# Designing a minibinder for a PPOX class F420-dependent oxidoreductase

The target is a PPOX class F420-dependent oxidoreductase from Mycobacteriaceae.

Target sequence: MTATFADVAKSEYILLTTFTKDGRPKPTAIWAAPADDGLIAITQEQSWKVKRLRNTSRVTIAPCDRAGKPKGDAVEATARILDKSANGATYDALGKRYGLLGKTFNFFSKLRGGMEKNVSIEIKPVN

Starting binder: MDFEEFLKKKLGMDDEEIEELAKEVLEELRKIIPENGDEDITEETMKKAMKEYAEALYTPFKQTDLEQYKDFLKFLEVVEELFKKQ

Predicted starting complex, target first:
């Protein structure tokens, strides 16, 4: 009865853990939306999580509350950085998943150049 | 800077477009206020709802750019003024 990627993906807030080169976990709460069999999320291109993902694609995801407190077990996954041409679709997916909150976020994020400053993360289950 | 002036200058939004967005947010805020039977929504209850809405949005702005969260918080002042007109 182990938690699955699909179960975690249903959580409103997802605790995404990326890893340093020496393997130390760096968890952060994120919004993410369904895409195919995985999740997509938007984040600042110059963030440490993006730098870590350029070094290793290994991540874990867990359900969490808004503050990042875990609500269940973590599952293994992989994540990769998408080309910035994907950002529009990611914002649309967030708007669909999070309703007016998502549309409000998208508006203010784009207002100050989010389409150019941000990058999309694709998160996939491991086989 | 006055956030309404920012919206007009950067995006060409007129007062009607700004007011329509504020109305949408205000209606969503009314939905998150618990049912209390007969009582009208007070300014204090609406302020609490605005705080909850802002807290829900902190995560995605922290994930991207907290300066944009400040823009949103200034916009909530427009929503509050719209509420007071009602």
């Amino acid at each position: 009865m182990t938690a699955t990627f699909a179960d975690v993906a249903k959580s409103e807030y997802i605790l995404l853990t990326t890893f340093t080169k020496d393997g130390r976990p760096k968890p952060t709460a994120i919004w993410a939306a369904p895409a195919d069999d995985g999740l997509i999320a938007i984040t600042q291109e110059q963030s440490w999580k993006v730098k870590r993902l350029r070094n290793t694609s290994r991540v874990t995801i867990a359900p969490c509350d808004r503050a990042g407190k875990p609500k269940g077990d973590a599952v293994e996954a992989t994540a990769r950085i998408l080309d910035k041409s994907a950002n529009g679709a990611t914002y649309d997916a967030l708007g669909k998943r999070y309703g007016l909150l998502g549309k409000t976020f998208n508006f203010f994020s784009k207002l100050r150049g989010g389409m150019e400053k941000n990058v999309s993360i694709e998160i996939k289950p491991v086989n | 800077m006055d956030f309404e002036e920012f919206l007009k200058k950067k995006l060409g939004m007129d007062d009607e477009e700004i007011e329509e967005l504020a109305k949408e947010v205000l209606e969503e805020l009314r939905k998150i206020i618990p049912e209390n039977g007969d009582e009208d929504i007070t300014e204090e209850t609406m302020k609490k709802a605005m705080k909850e809405y802002a807290e829900a949005l902190y995560t995605p702005f922290k994930q991207t750019d907290l300066e944009q969260y400040k823009d949103f918080l200034k916009f909530l002042e427009v929503v509050e003024e719209l509420f007071k007109k009602q």

Every structure and binding effect here comes from a prediction model, not a laboratory test.

Design 1. With p.Glu55Trp and p.Phe75Asp, is the binder predicted to become less sticky? Prediction: yes, much less. Glu55 originally rests against the target's Arg66, and Phe75 against its Phe108. The variant has no reliable modelled pose, but losing a negative charge near arginine or adding one beside an aromatic ring could each be costly.

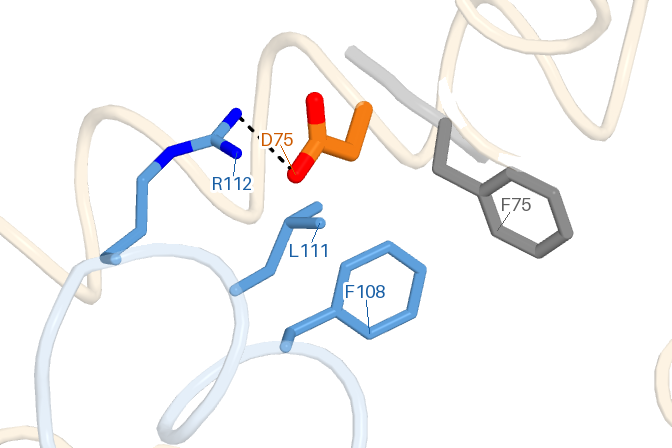
Binder p.Phe75Asp near Phe108, Leu111 and Arg112, with the old side chain gray, the new one orange and target residues blue. Each close-up shows one of several predicted models, with close polar atoms joined by dashes; the text counts only contacts that most of the models share.

Design 2. Would the binder be expected to bind better or worse after p.Pro60Tyr and p.Phe61Tyr? Prediction: far worse. In the binder's third helix, Pro60 meets the target's Trp31 and Phe105, while Phe61 meets Phe105 and Phe108. No convincing complex emerges, perhaps because this aromatic patch cannot accommodate the extra bulk or hydroxyls.

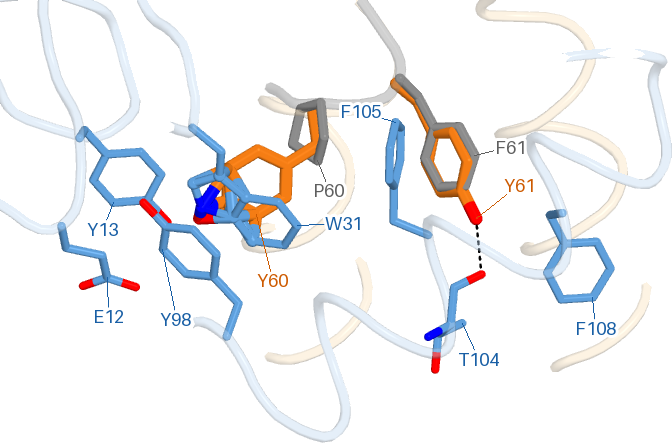
Binder p.Pro60Tyr and p.Phe61Tyr near target Trp31, Phe105 and Phe108.

Design 3. Claim: p.Asp71Tyr with p.Phe75Tyr improves predicted binding. Agree or disagree? Prediction: disagree; it binds worse. Tyr71 still touches the target's Arg112 but lacks aspartate's salt bridge to it and contact with Phe108. Tyr75 stays against Phe108, while the binder's first helix loses some hydrophobic contacts.

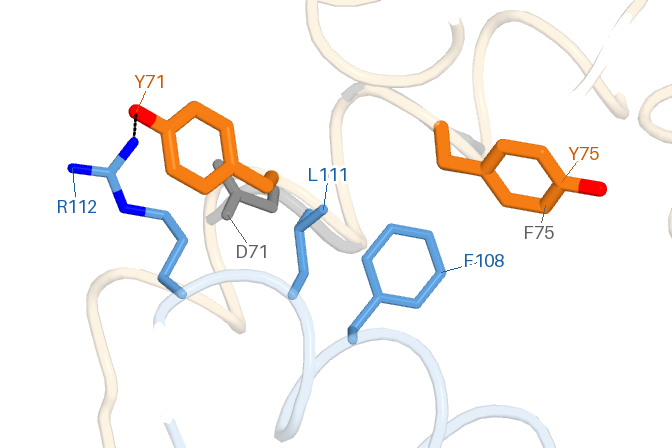
Binder p.Asp71Tyr and p.Phe75Tyr near target Phe108, Leu111 and Arg112.

Design 4. Do p.Phe6Val and p.Glu24Lys make the modelled binder less sticky? Prediction: no, about equally sticky. Phe6 lies against the target's Leu111 and Arg112, whereas valine only grazes Arg112. Position 24 loses a faint contact with target Leu100, which the binder's Tyr53 picks up. Both original side chains seem dispensable here.

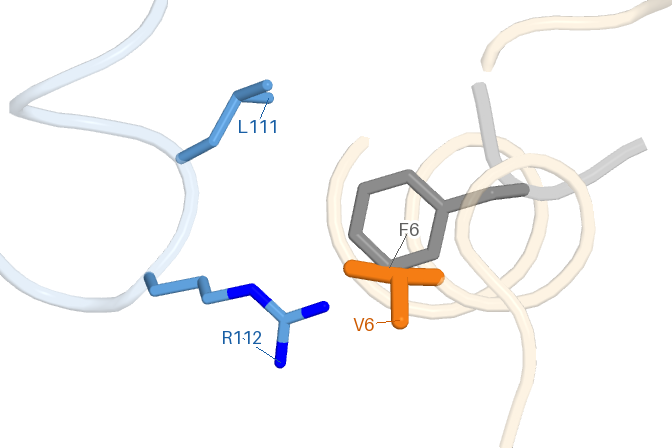
Binder p.Phe6Val near target Leu111 and Arg112.

Design 5. Is predicted binding better or worse after p.Thr64Tyr and p.Phe72Trp? Prediction: much worse. Thr64 nestles among the target's Ile42, Thr43, Phe105 and Asn118, and Phe72 meets its Thr104 and Phe108. Both replacements are larger, so crowding may explain why the model cannot place the binder reliably.

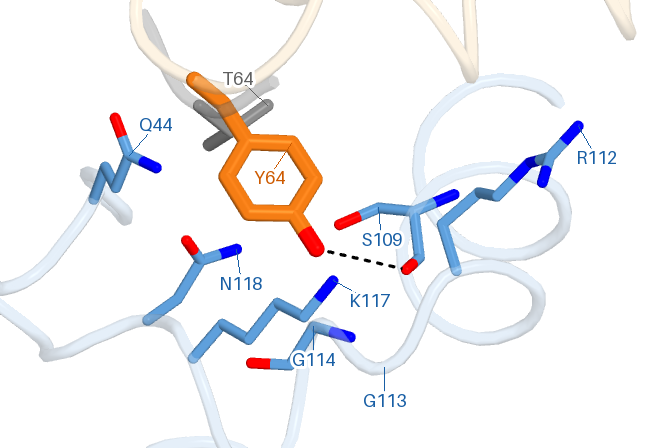
Binder p.Thr64Tyr near target Gln44, Ser109 and Asn118.

Design 6. Claim: p.Leu7Val with p.Phe75Ser makes a better predicted binder. Agree? Prediction: disagree; it is worse. Shortening Leu7 in the first helix removes its contacts with the target's Phe107 and Leu111. Ser75 still reaches Phe108, but presumably covers less of that ring than phenylalanine does.

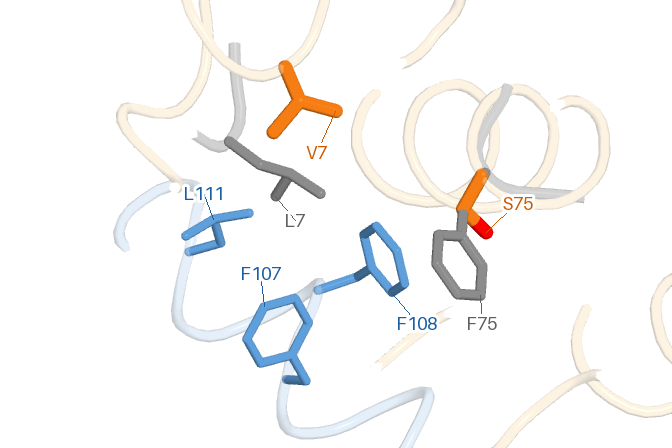
Binder p.Leu7Val and p.Phe75Ser near target Phe107, Phe108 and Leu111.

Design 7. With p.Leu57Lys and p.Phe75Leu, does predicted stickiness fall? Prediction: yes, sharply. Leu57 normally sits against the target's Trp31, Leu101 and Thr104, and Phe75 against its Phe108. Lysine's long, positive side chain may fit poorly there, but without a dependable pose the cause remains open.

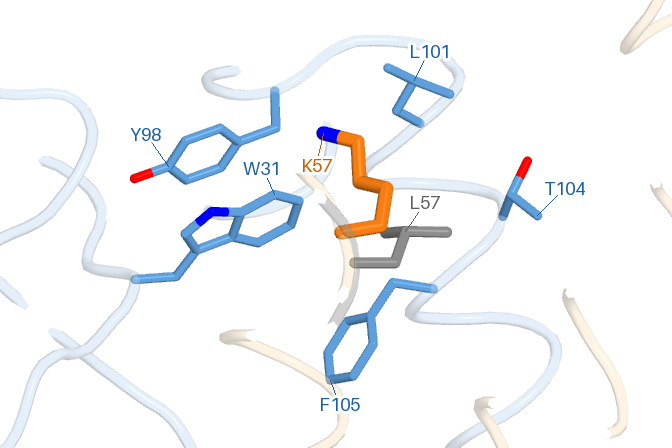
Binder p.Leu57Lys near target Trp31, Leu101 and Thr104.

Design 8. Should the model bind better or worse after p.Phe6Thr and p.Pro60Leu? Prediction: worse. Thr6 keeps the target's Leu111 but lets go of Arg112, and Leu60 retains proline's partners, Trp31 and Phe105. Nearby, the binder's Ala56 and Gln63 lose hydrogen bonds to target Tyr13 and Trp31, respectively, suggesting that the third helix sits differently.

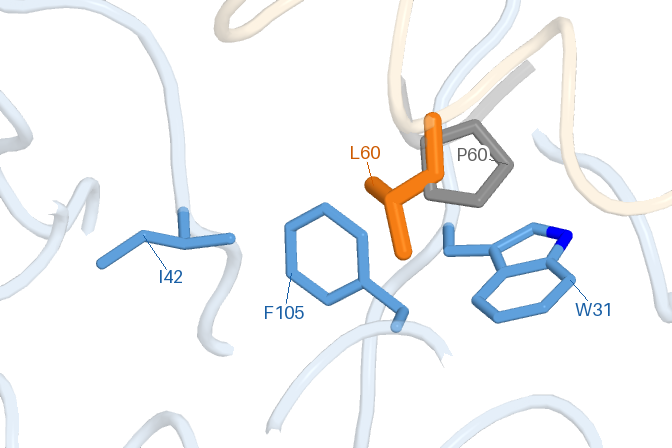
Binder p.Pro60Leu near target Trp31, Ile42 and Phe105.

Design 9. Claim: p.Phe3Leu with p.Tyr53Val beats the best design so far in predicted binding. Agree? Prediction: disagree; it is about equal. Leu3 keeps the target's Phe108 but loses Leu111. Val53 preserves contact with target Leu101 while giving up tyrosine's hydrogen bond to Thr104, which therefore looks optional.

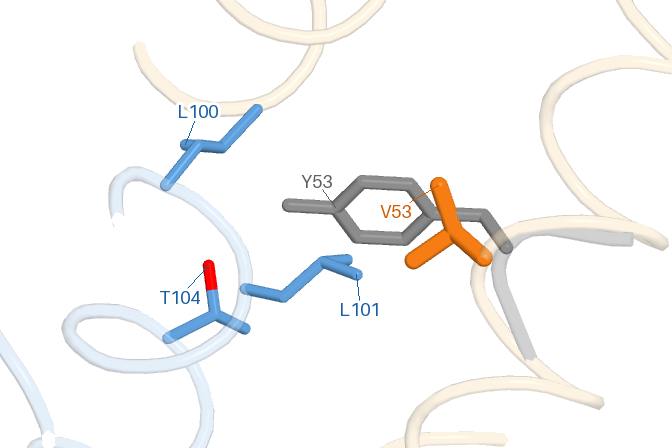
Binder p.Tyr53Val near target Leu100, Leu101 and Thr104.

Design 10. Do p.Pro60Val and p.Phe75Tyr leave the modelled binder less sticky? Prediction: yes, less sticky. Val60 still meets the target's Trp31 and Phe105, and Tyr75 its Phe108, so their immediate contacts do not explain the decline. Elsewhere, the binder's Phe3 and Phe6 both lose target Leu111.

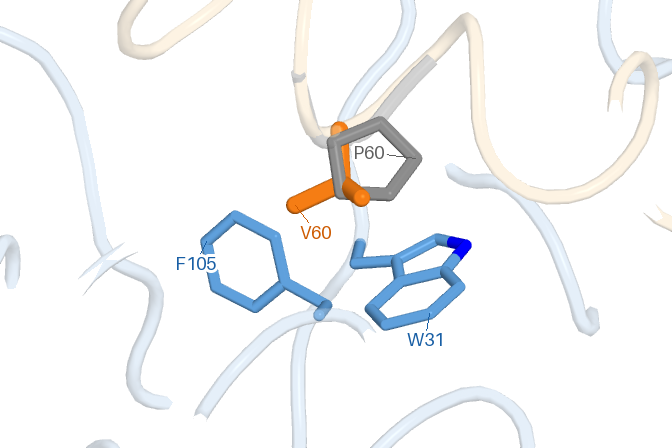
Binder p.Pro60Val near target Trp31 and Phe105.

Design 11. Would p.Leu21Ile and p.Leu57Trp make predicted binding better or worse? Prediction: worse. Ile21, like leucine, touches the target's Phe107. Trp57 trades target Trp31 for Phe105 and hydrogen-bonds to Leu101's backbone. Its bulk may displace other parts of the binder, as Phe6 and Leu7 lose target Leu111.

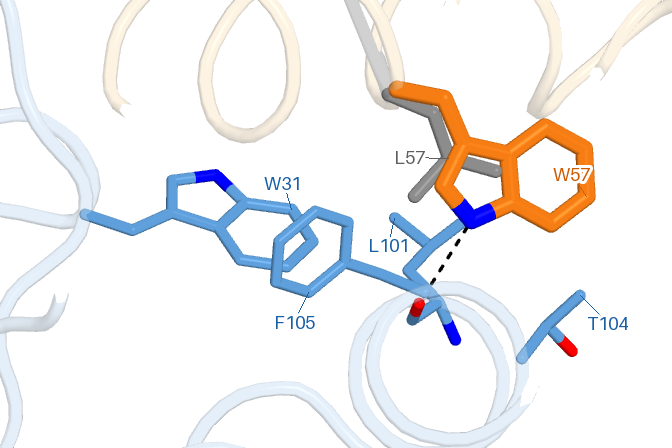
Binder p.Leu57Trp near target Trp31, Leu101, Thr104 and Phe105.

Design 12. Claim: p.Tyr53Phe with p.Leu57Glu strengthens modelled binding. Agree? Prediction: disagree; it is similar. Phe53 cannot hydrogen-bond to the target's Thr104 but lies against Leu100, Leu101 and Thr104. Glu57 retains only Leu101 among leucine's partners. The broader contact at 53 might compensate, and a charge at 57 is apparently tolerable in this pairing.

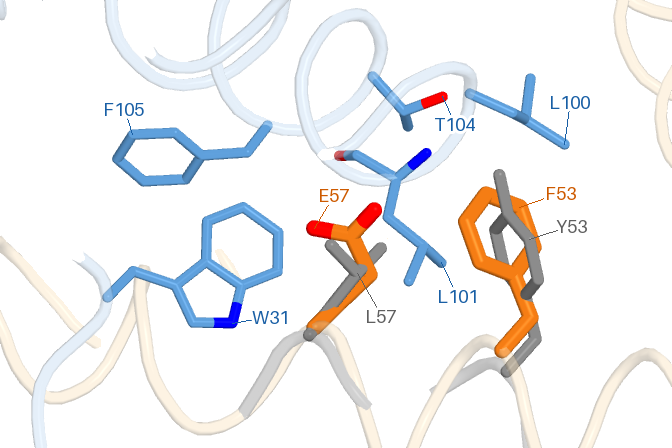
Binder p.Tyr53Phe and p.Leu57Glu near target Trp31, Leu100, Leu101 and Thr104.

Design 13. With p.Leu11Phe and p.Phe75Ser, is the binder expected to be less sticky? Prediction: yes, less sticky. Phe11 keeps the target's Leu111 but loses Phe107, and Ser75 again offers Phe108 only a small polar side chain. Every design replacing Phe75 has fared worse, though always with a second substitution.

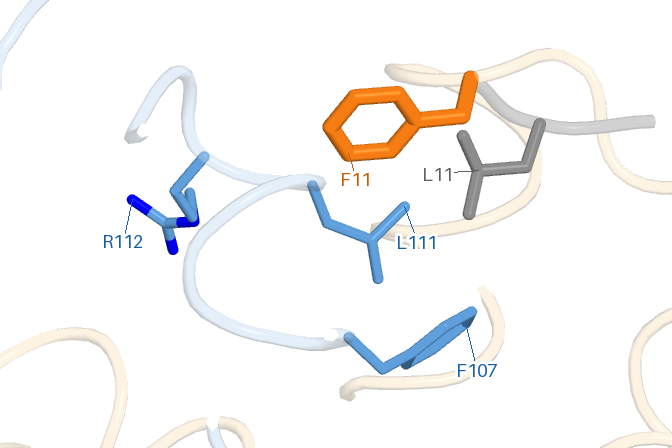
Binder p.Leu11Phe near target Phe107, Leu111 and Arg112.

Design 14. Is modelled binding better or worse after p.Leu21Phe and p.Thr59Tyr? Prediction: neither; it should be similar. Phe21 adds the target's Phe108 to its Phe107 contact. Tyr59 abandons target Tyr13, Ala29, Ile30 and a hydrogen bond to Arg66's backbone, lying against Arg66 and Ala67 instead. Gains and losses may cancel.

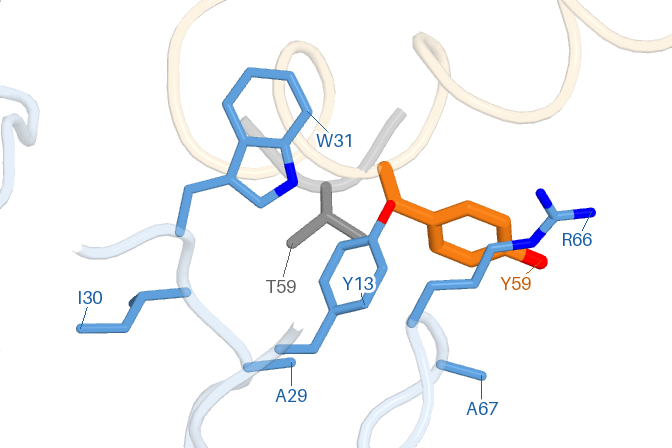
Binder p.Thr59Tyr near target Tyr13, Ala29, Ile30, Arg66 and Ala67.

Design 15. Claim: p.Ile18Met with p.Thr64Val gives a better predicted binder. Agree? Prediction: agree; it binds far better, and both substitutions are kept. Val64 retains the target's Ile42, Thr43, Phe105 and Asn118. Swapping a hydroxyl for a methyl plausibly suits this partly hydrophobic pocket without adding tyrosine's bulk. Neither residue at 18 makes steady target contact, but in the same helix, the binder's Leu21 and Val25 gain target Lys103 and Leu100, respectively. Either substitution could contribute.

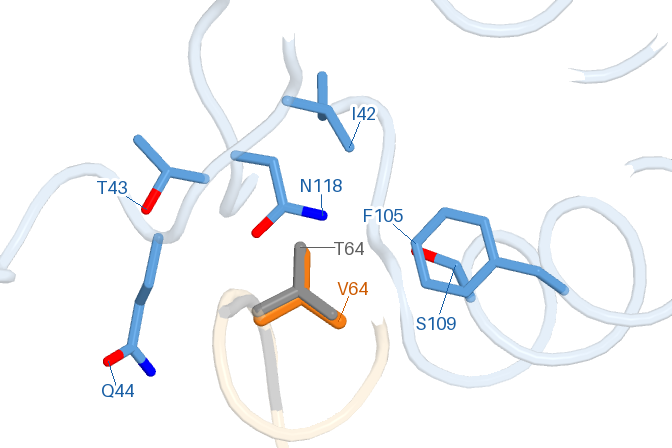
Binder p.Thr64Val near target Ile42, Thr43, Phe105 and Asn118.

Design 16. Added to the best design so far, do p.Met13Gln and p.Thr59Pro reduce predicted stickiness? Prediction: no, the binder becomes stickier, and both are kept. In a binder loop, Gln13 gives up methionine's contact with the target's Phe107. Pro59 keeps target Tyr13, loses Ala29, and rests against Arg66 instead of hydrogen-bonding to its backbone. Proline's rigidity may help shape this stretch, though the contacts alone do not explain the gain.

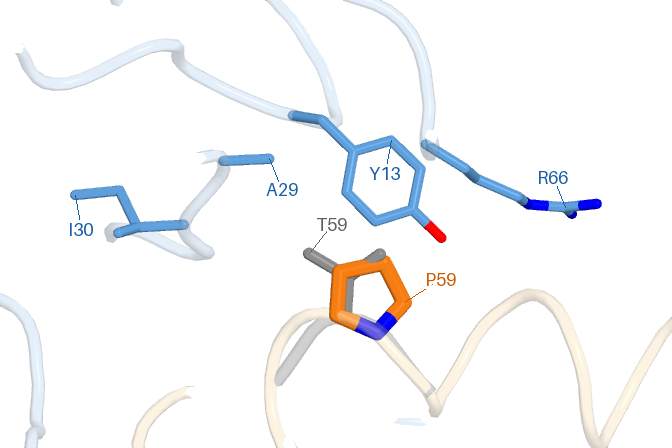
Binder p.Thr59Pro near target Tyr13, Ala29, Ile30 and Arg66.

Design 16 is the best overall. It carries p.Met13Gln, p.Ile18Met, p.Thr59Pro and p.Thr64Val, and is predicted to bind far better than the starting binder.

Final binder: MDFEEFLKKKLGQDDEEMEELAKEVLEELRKIIPENGDEDITEETMKKAMKEYAEALYPPFKQVDLEQYKDFLKFLEVVEELFKKQ

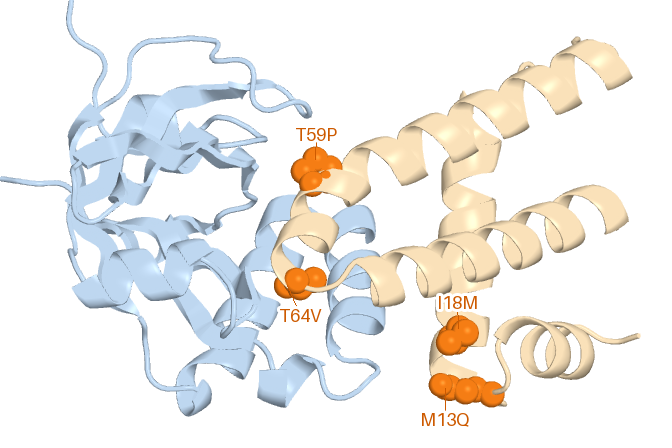
The final complex, with the target pale blue, the binder pale orange and substituted side chains as orange spheres.

What does this target want? The predictions favor hydrophobic cover for its Trp31 and its helical surface from Leu100 to Phe108. Binder Leu57, Pro60, Phe61, Phe72 and Phe75 supply much of it. In the final model, Met18, Leu21 and Val25 extend that cover, while the first helix no longer makes steady contact. Compact, nonpolar residues look suitable at 59 and 64.

Around this core, the final model pairs binder Glu24, Glu52 and Asp71 with target Lys103, Arg66 and Arg112, respectively, while binder Gln63 and Gln68 hydrogen-bond to the target's backbone. Position 53 tolerates several hydrophobic shapes. With the caveat that every substitution came in a pair, the predictions favor keeping Pro60, Asp71 and Phe75, and avoiding tyrosine at 64 and lysine or tryptophan at 57.